User: The target is the cyclin N-terminal domain-containing protein from Basidiobolus meristosporus CBS 931.73, and the binder is a nanobody.
Target sequence: MRLWYGVEHQRGHMLEVFCDRVLAWCETSPSIIYLAFKYLQRLKQYCPSLSGSAGSEIRILSIALLIAHKYLEDRPFNSRTWSVITGLPAKEIEVMEREFLACIRYQVHVSSGEYHKWKQLIDFHNDQYLQMIPWQYNS
Starting nanobody sequence: EVQLVESGGGQVETGGSLRLSCQASGSISSIKANAWFRQRPGKEREFVATISSDGSWITYGSSVKGRFTISRDNAKSTVYLQMNSLKPEDTAVYYCYALTRRGESWGQGTQVTVSS

Modelled complex:
Amino acid sequence: MRLWYGVEHQRGHMLEVFCDRVLAWCETSPSIIYLAFKYLQRLKQYCPSLSGSAGSEIRILSIALLIAHKYLEDRPFNSRTWSVITGLPAKEIEVMEREFLACIRYQVHVSSGEYHKWKQLIDFHNDQYLQMIPWQYNS
Amino acid sequence: EVQLVESGGGQVETGGSLRLSCQASGSISSIKANAWFRQRPGKEREFVATISSDGSWITYGSSVKGRFTISRDNAKSTVYLQMNSLKPEDTAVYYCYALTRRGESWGQGTQVTVSS
Repeated sequence: MRLWYGVEHQRGHMLEVFCDRVLAWCETSPSIIYLAFKYLQRLKQYCPSLSGSAGSEIRILSIALLIAHKYLEDRPFNSRTWSVITGLPAKEIEVMEREFLACIRYQVHVSSGEYHKWKQLIDFHNDQYLQMIPWQYNS
Repeated sequence: EVQLVESGGGQVETGGSLRLSCQASGSISSIKANAWFRQRPGKEREFVATISSDGSWITYGSSVKGRFTISRDNAKSTVYLQMNSLKPEDTAVYYCYALTRRGESWGQGTQVTVSS
């Protein structure tokens, strides 16, 4: 969760508030967040020249969450529901979803092993503050 | 289940104001957010405004921002849409919406007609 908040305190706070709101509304496990960030990694990998203005992080993250929700849920939210969550027009959401999926070459599957390695990586970065406390890796 | 009943629609002249009400009943504790949508003649239903159940997050569609205000009164289980500076293009059926744990719930709709 805290990985995407970085050093920029204001941007980090807004993303955290947004993710917490989505988790509360979706009533799904934190898996939606981990999976959404995996899709963001794939987006950067396949479209490294893709750039956005400041503030497009929420829009892009919203689409990643939408795709993750569709992947995880039997009855995913439709575009109208995501308009309520994001404040974006449903037509804009549909266009952004198609563009995002095309950019990641429709690679929405994440194997159990890949997911667990990714989760461990995310959890490690979320504990960045704890890493400044002496750890005992001495054996 | 959540039931939603809209009221307050009607006819008004350009530049006028109306306030829509939406009263919720049933499993109202399950509501996460309320919204208004509208369907203009010959158009698809479109997003108008959202308010979270605790009132902390509000968003508007670009065509209504600055003119419409969404609010809630949790004691009355009621959501409002204050519509000011109305234009003929605001003529539509306005639907109350609730996002719940089980999905979405809709009201029956109320007609708003803005005459030139």
Each chain is numbered sequentially from its first residue. Everything said here about structure or binding is computed: the complexes are modelled and their interfaces rated from those models, with nothing measured. Take K32→F in CDR1 first. What does K32 touch, and how does the variant fare?

Model: K32 packs against the target's W25 and E27 and forms a salt bridge with E27. With F32, predicted affinity falls. The model doesn't settle where F32 sits, so its new contacts are unknown. A likely reason is charge: phenylalanine could still meet W25, but it cannot pair with the acidic E27.

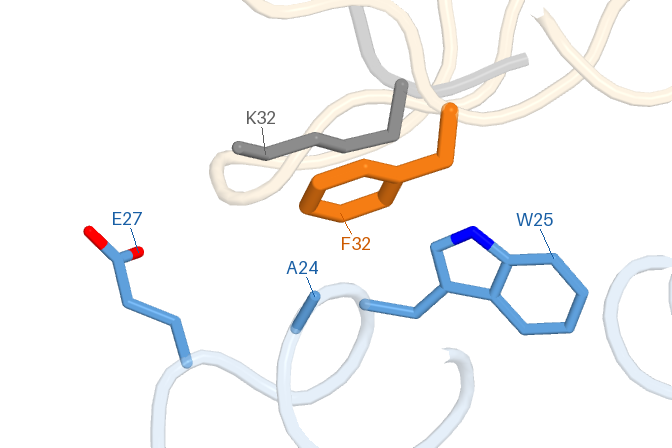
K32→F, with the old side chain in gray, the new one in orange and the target's A24, W25 and E27 in blue. Here and below, any dashes link polar atoms that lie close in one sampled model; only those that persist from model to model count as bonds in the text.

User: Now two replacements together, W57→F in CDR2 and R101→W in CDR3. What is at stake?

Model: W57 packs on the target's R21 and W25, while R101 packs on E27 and forms a second salt bridge with it. The pair is expected to be a weaker binder than the working design, still the starting one. Neither new side chain is placed reliably. Losing the positive charge of R101 opposite E27 probably hurts, but the two effects cannot be separated here.

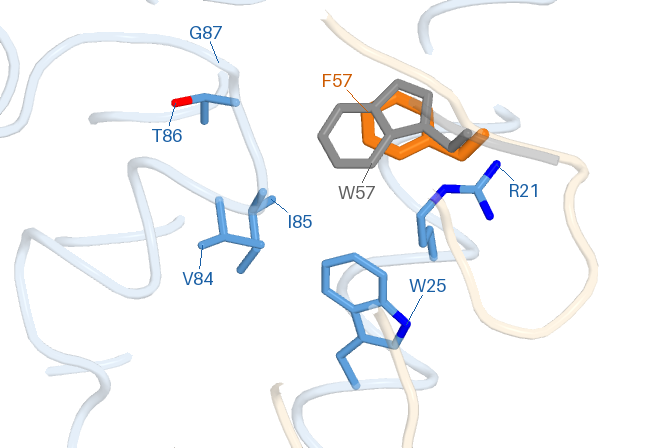
W57→F beside the target's R21, W25, V84, I85, T86 and G87.

User: What about S52→K, also in CDR2?

Model: S52 is a small residue that only just reaches the target's W25. Replacing it is predicted to weaken binding by a large margin. K52 has no dependable position in the model. My inference is that a long, charged side chain suits this spot beside a tryptophan poorly.

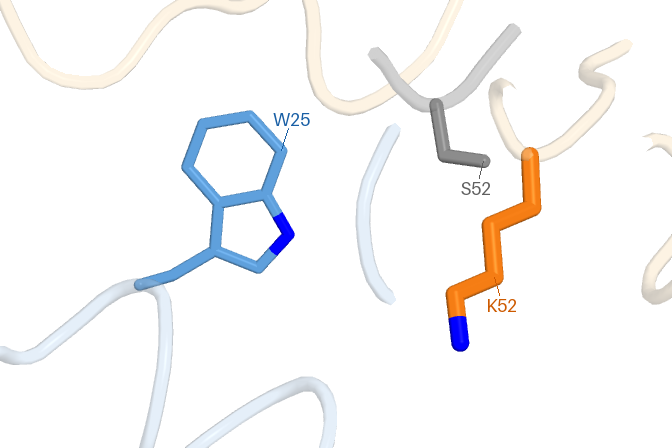
S52→K next to the target's W25.

User: And L99→S in CDR3?

Model: L99 packs on the target's W25 and T81. Predicted binding is reduced with serine there, and the model leaves the location of S99 uncertain. Serine is smaller and more polar than leucine, so it probably gives up nonpolar contact with W25. The starting design remains the working one.

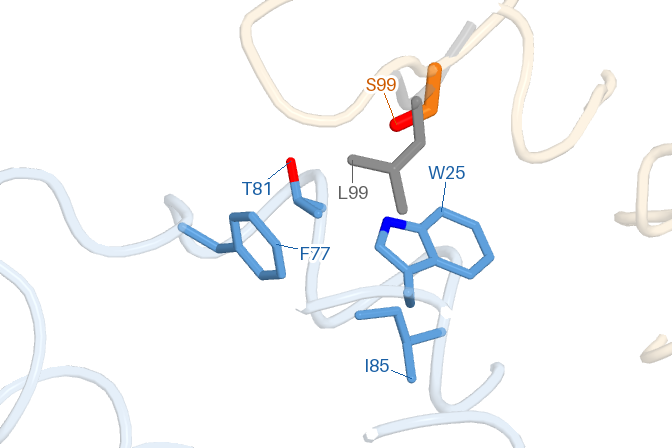
L99→S near the target's W25, F77, T81 and I85.

User: Next is another pair, W57→D and E104→R. What do those residues do beforehand?

Model: W57 covers the target's R21 and W25. E104, in CDR3, makes a salt bridge with R80 and a hydrogen bond to T81. Together the replacements make predicted affinity fall steeply, and neither new residue can be located with confidence. R104 would bring a positive charge towards the target's own positive R80, and D57 lacks an aromatic ring to set against W25. Either could contribute; the variant cannot say how much.

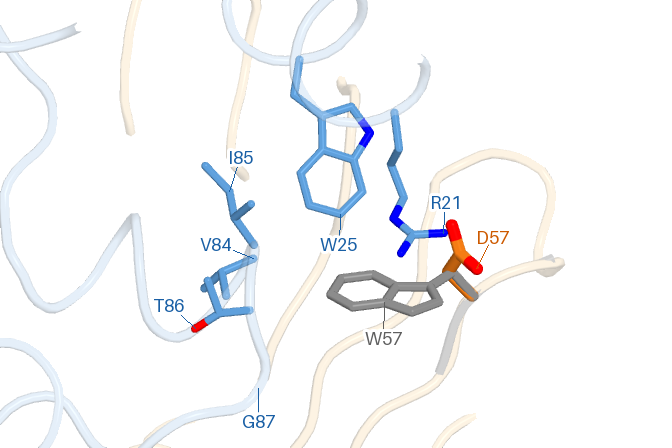
W57→D, the variant laid onto the earlier design's pose, with the target's R21, W25, V84, I85, T86 and G87.

User: Try E104→M alone, then. It removes the same salt bridge and hydrogen bond.

Model: It does, yet the variant is expected to be a much stronger binder, and M104 joins the working design. The contacts don't explain the gain: M104 merely brushes the target's N78 and T81, while the listed bonds to R80 and T81 are gone. One possibility is that a nonpolar side chain avoids the cost of stripping water from a buried charge, but the model doesn't show that directly.

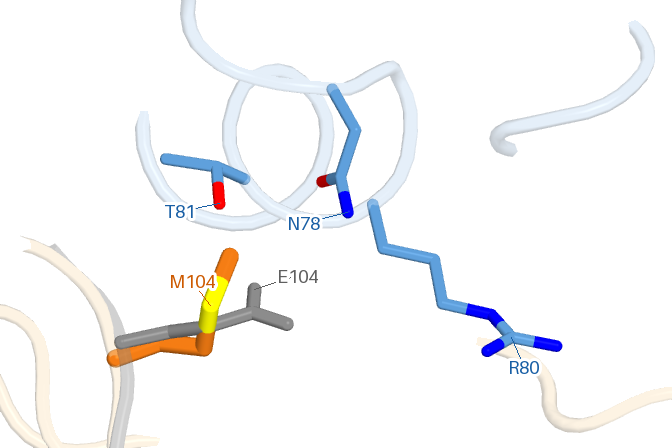
E104→M with the target's N78, R80 and T81.

User: With M104 in place, what does T50→N in CDR2 do?

Model: T50 packs on the target's V84, and its side chain hydrogen-bonds to the V84 backbone. The replacement is predicted to weaken binding severely. No trustworthy placement emerges for N50. Asparagine can also hydrogen-bond, so polarity alone is not the issue; its different size and shape may fail to reproduce threonine's combination of packing and bonding.

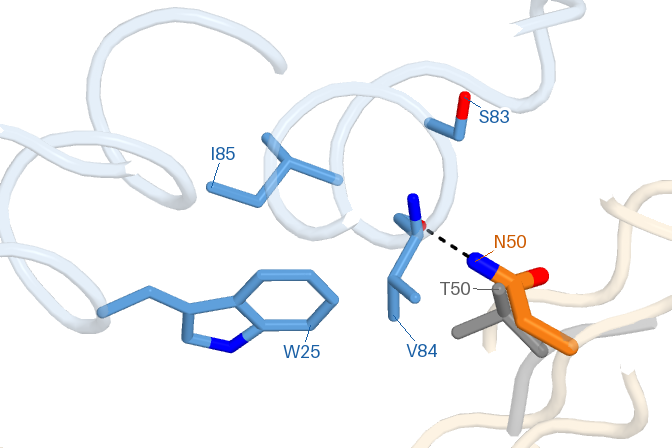
T50→N near the target's W25, S83, V84 and I85.

User: Position 52 again, this time S52→E. Does a negative charge fare differently from lysine's positive one?

Model: In the working design, S52 packs on the target's W25. With glutamate, predicted binding is much reduced, as it was with lysine. E52 isn't positioned clearly either. Since both signs of charge do badly, the shared features, greater length and a charge beside W25, are the likelier problem.

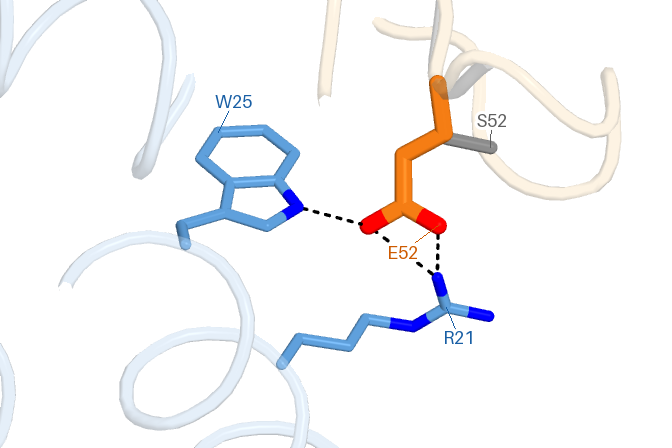
S52→E with the target's R21 and W25.

User: Suppose the acid is shorter, S52→D, and comes with Y97→L in CDR3?

Model: S52 still rests against W25, while Y97 hydrogen-bonds to the target's T81 and packs on V84. This double variant is expected to be a far weaker binder, with both new side chains left unresolved. D52 again puts a charge near W25, and L97 cannot make a side-chain hydrogen bond to T81. Both are plausible costs, but neither is isolated.

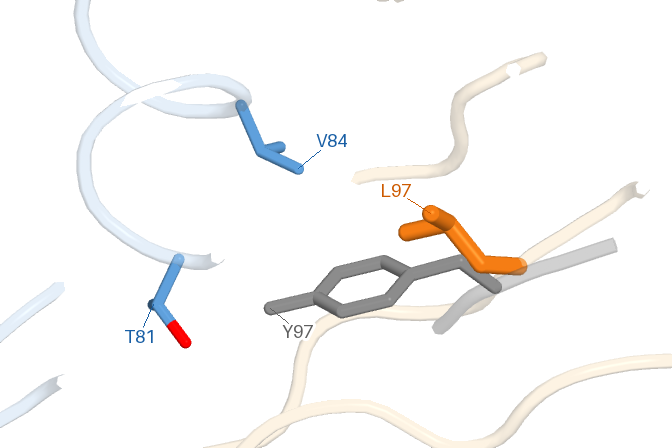
Y97→L beside the target's T81 and V84.

User: Now W57→G with Y97→K?

Model: W57 now packs on the target's R21, W25 and I85; Y97 keeps its hydrogen bond to T81 and its packing on V84. Predicted affinity drops sharply when both are replaced. The model gives no firm position for G57 or K97. Glycine has no side chain to cover R21, W25 and I85, which probably matters, though the share due to K97 is unknown.

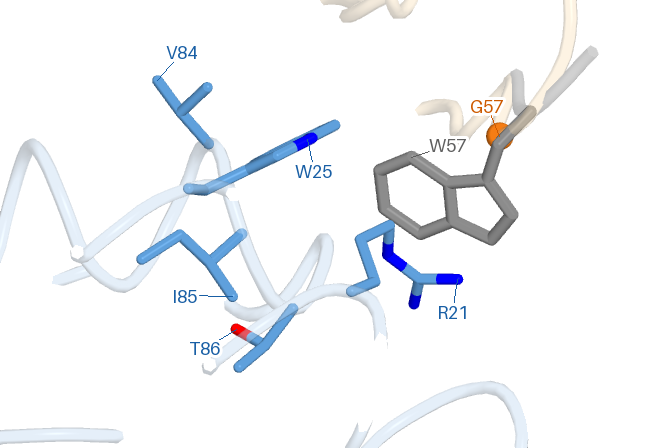
W57→G, the variant laid onto the earlier design's pose, with the target's R21, W25, V84, I85 and T86.

User: Back to CDR1: A33→P?

Model: A33 is a small residue packed on the target's W25. Proline there is predicted to weaken binding greatly, and where P33 ends up is unclear. It is still nonpolar, so polarity is not the obvious culprit. More likely, proline's rigid ring restricts the backbone of the loop.

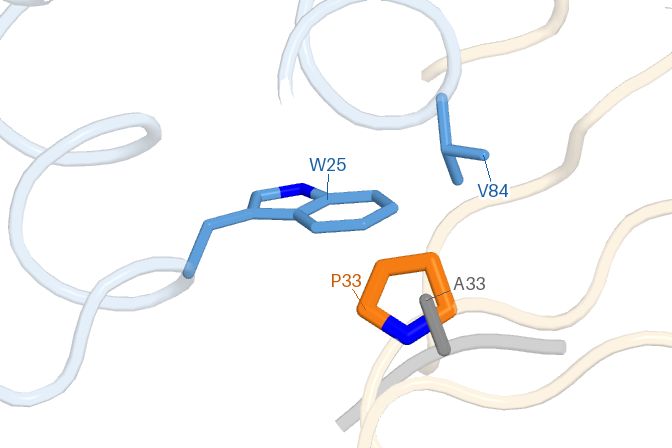
A33→P near the target's W25 and V84.

User: And L99→Q, still on the design carrying M104?

Model: L99 here packs on the target's W25, F77 and T81. The glutamine variant is expected to be a far weaker binder, with Q99 not reliably placed. Glutamine is longer than serine but also polar, so the two results together suggest that this position prefers a nonpolar side chain against W25 and F77.

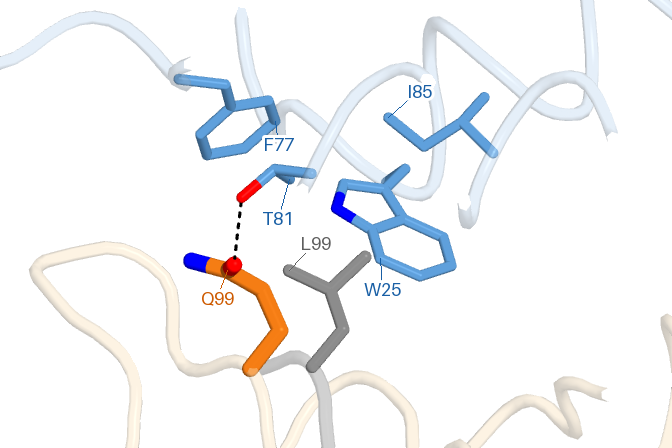
L99→Q with the target's W25, F77, T81 and I85.

User: Position 57 once more, with W57→Y as the only replacement?

Model: W57 packs on the target's R21, W25 and I85. With tyrosine, predicted binding is improved, and Y57 enters the working design alongside M104. Y57 still packs on R21 and W25, and its side chain now hydrogen-bonds to the backbone of I85. The likely reason is that tyrosine keeps an aromatic ring while adding a polar hydroxyl.

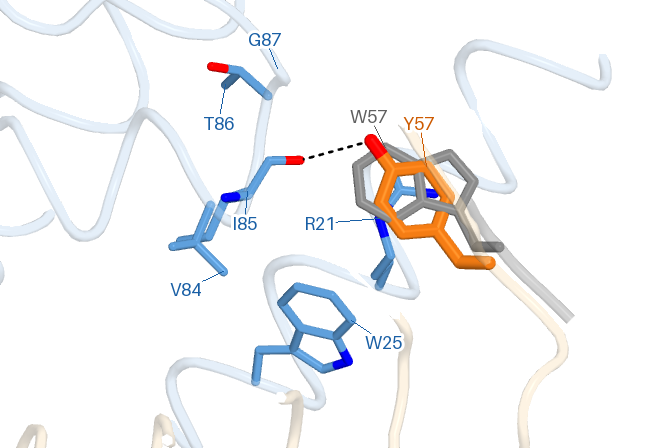
W57→Y with the target's R21, W25, V84, I85, T86 and G87.

User: If L99 needs to be nonpolar, would L99→W work?

Model: L99 still packs on W25, F77 and T81. The tryptophan variant falls far behind the working design in predicted affinity, and the model cannot place W99 securely. Tryptophan is nonpolar enough but much bulkier than leucine, so size is the probable obstacle.

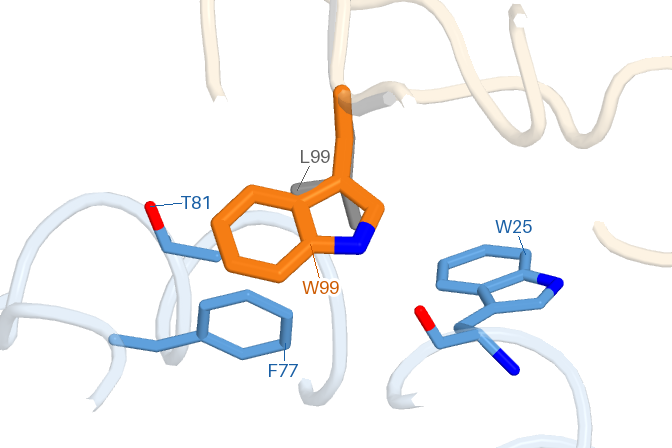
L99→W, the variant laid onto the earlier design's pose, with the target's W25, F77 and T81.

User: Does T50→N behave differently now that Y57 is present?

Model: T50 packs on the target's W25 and V84 and hydrogen-bonds to the V84 backbone. The replacement is again predicted to weaken binding by a wide margin. This time N50 is resolved: it packs on V84, but the W25 contact and the hydrogen bond are absent. Y57 gains a hydrogen bond to R21, while the nanobody's F47 loses its packing on G87. The lost T50 contacts probably outweigh that gain.

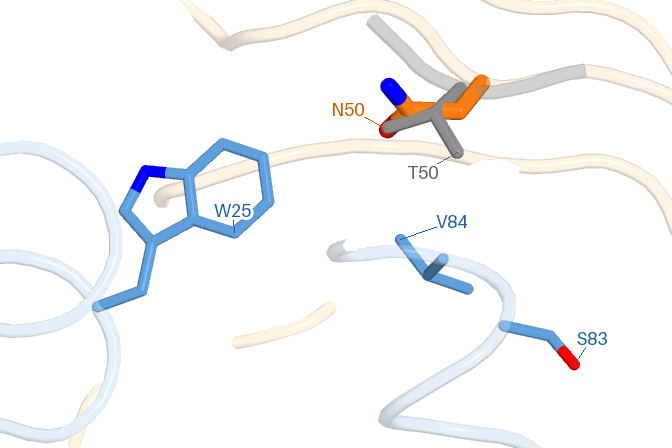
T50→N with the target's W25, S83 and V84.

User: Next, a CDR3 pair: Y97→N and M104→L?

Model: Y97 hydrogen-bonds to the target's T81 and packs on V84; M104 only grazes T81. Together, the replacements are predicted to strengthen binding, so N97 and L104 are carried forward with Y57. N97 barely meets V84, but L104 packs on R80, T81 and V84. Y57 exchanges its bond to the I85 backbone for one to R21, and L99 trades T81 for V84. Less favorably, the nanobody's R102 lies near the target's R75, a like charge. L104's broader nonpolar contact may drive the gain, but the pair doesn't prove it.

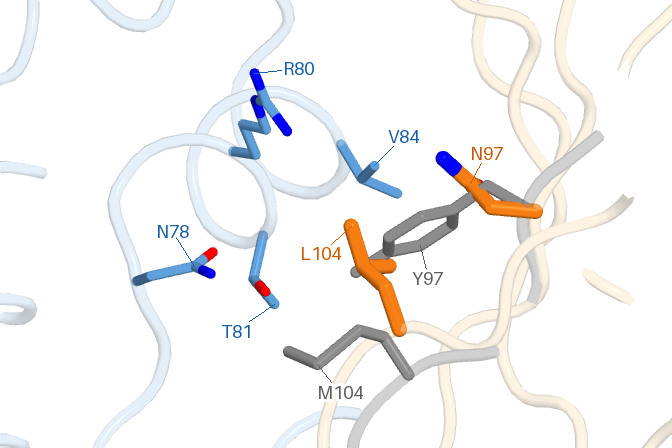
Y97→N and M104→L with the target's N78, R80, T81 and V84.

User: And T50→L, which swaps threonine for a larger nonpolar residue?

Model: T50 packs on W25 and V84 and bonds to the V84 backbone. With leucine, predicted affinity falls heavily. L50 keeps both packing contacts but has no side chain able to hydrogen-bond. Nearby, the nanobody's F37 and R45 lose contact with R80, and F47 loses S83. The missing hydrogen bond and this wider loss of packing both fit the result.

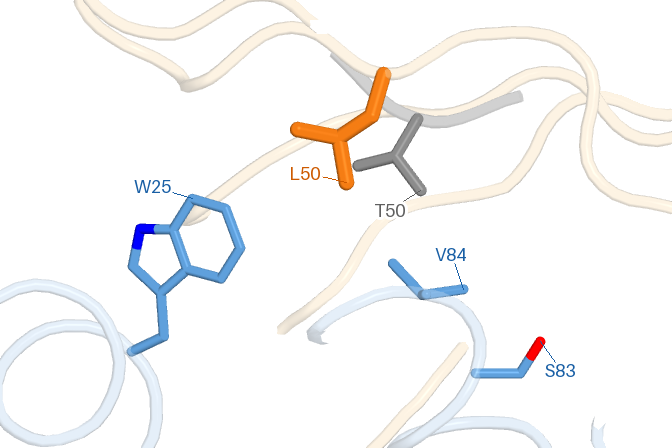
T50→L with the target's W25, S83 and V84.

User: Which design comes out best overall?

Model: The one carrying W57→Y, Y97→N and E104→L, the last reached by way of methionine. It is predicted to bind far more strongly than the start.
Best design sequence: EVQLVESGGGQVETGGSLRLSCQASGSISSIKANAWFRQRPGKEREFVATISSDGSYITYGSSVKGRFTISRDNAKSTVYLQMNSLKPEDTAVYYCNALTRRGLSWGQGTQVTVSS

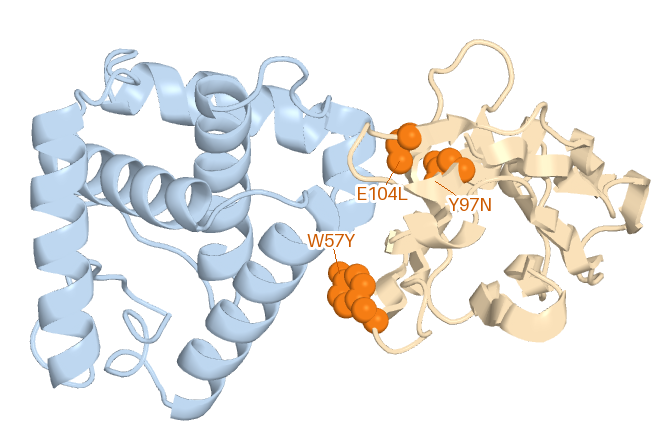
The whole modelled complex, target pale blue and nanobody pale orange, with the side chains that differ from the start as orange spheres.

User: So what does this target want from a binder?

Model: The predictions favor a mostly nonpolar surface around the target's W25 and V84, with charge kept to the edge at E27.

Near E27, they favor a positive residue at 32; R101 makes a similar salt bridge, but was replaced only alongside W57. Position 33 favors small alanine over rigid proline. At 50, threonine's pairing of compact packing with a hydrogen bond beats both asparagine and leucine. Position 52 favors small, uncharged serine; avoid lysine and acids.

At 57, tyrosine is favored over tryptophan; the other replacements there came with second edits, so their individual costs remain open. Position 99 favors leucine: serine and glutamine are too polar, tryptophan probably too bulky. At 104, a nonpolar side chain is favored despite the nearby R80. Methionine's gain is clear in the predictions, but leucine's further gain came with N97. That leaves the best choice at 97 unsettled.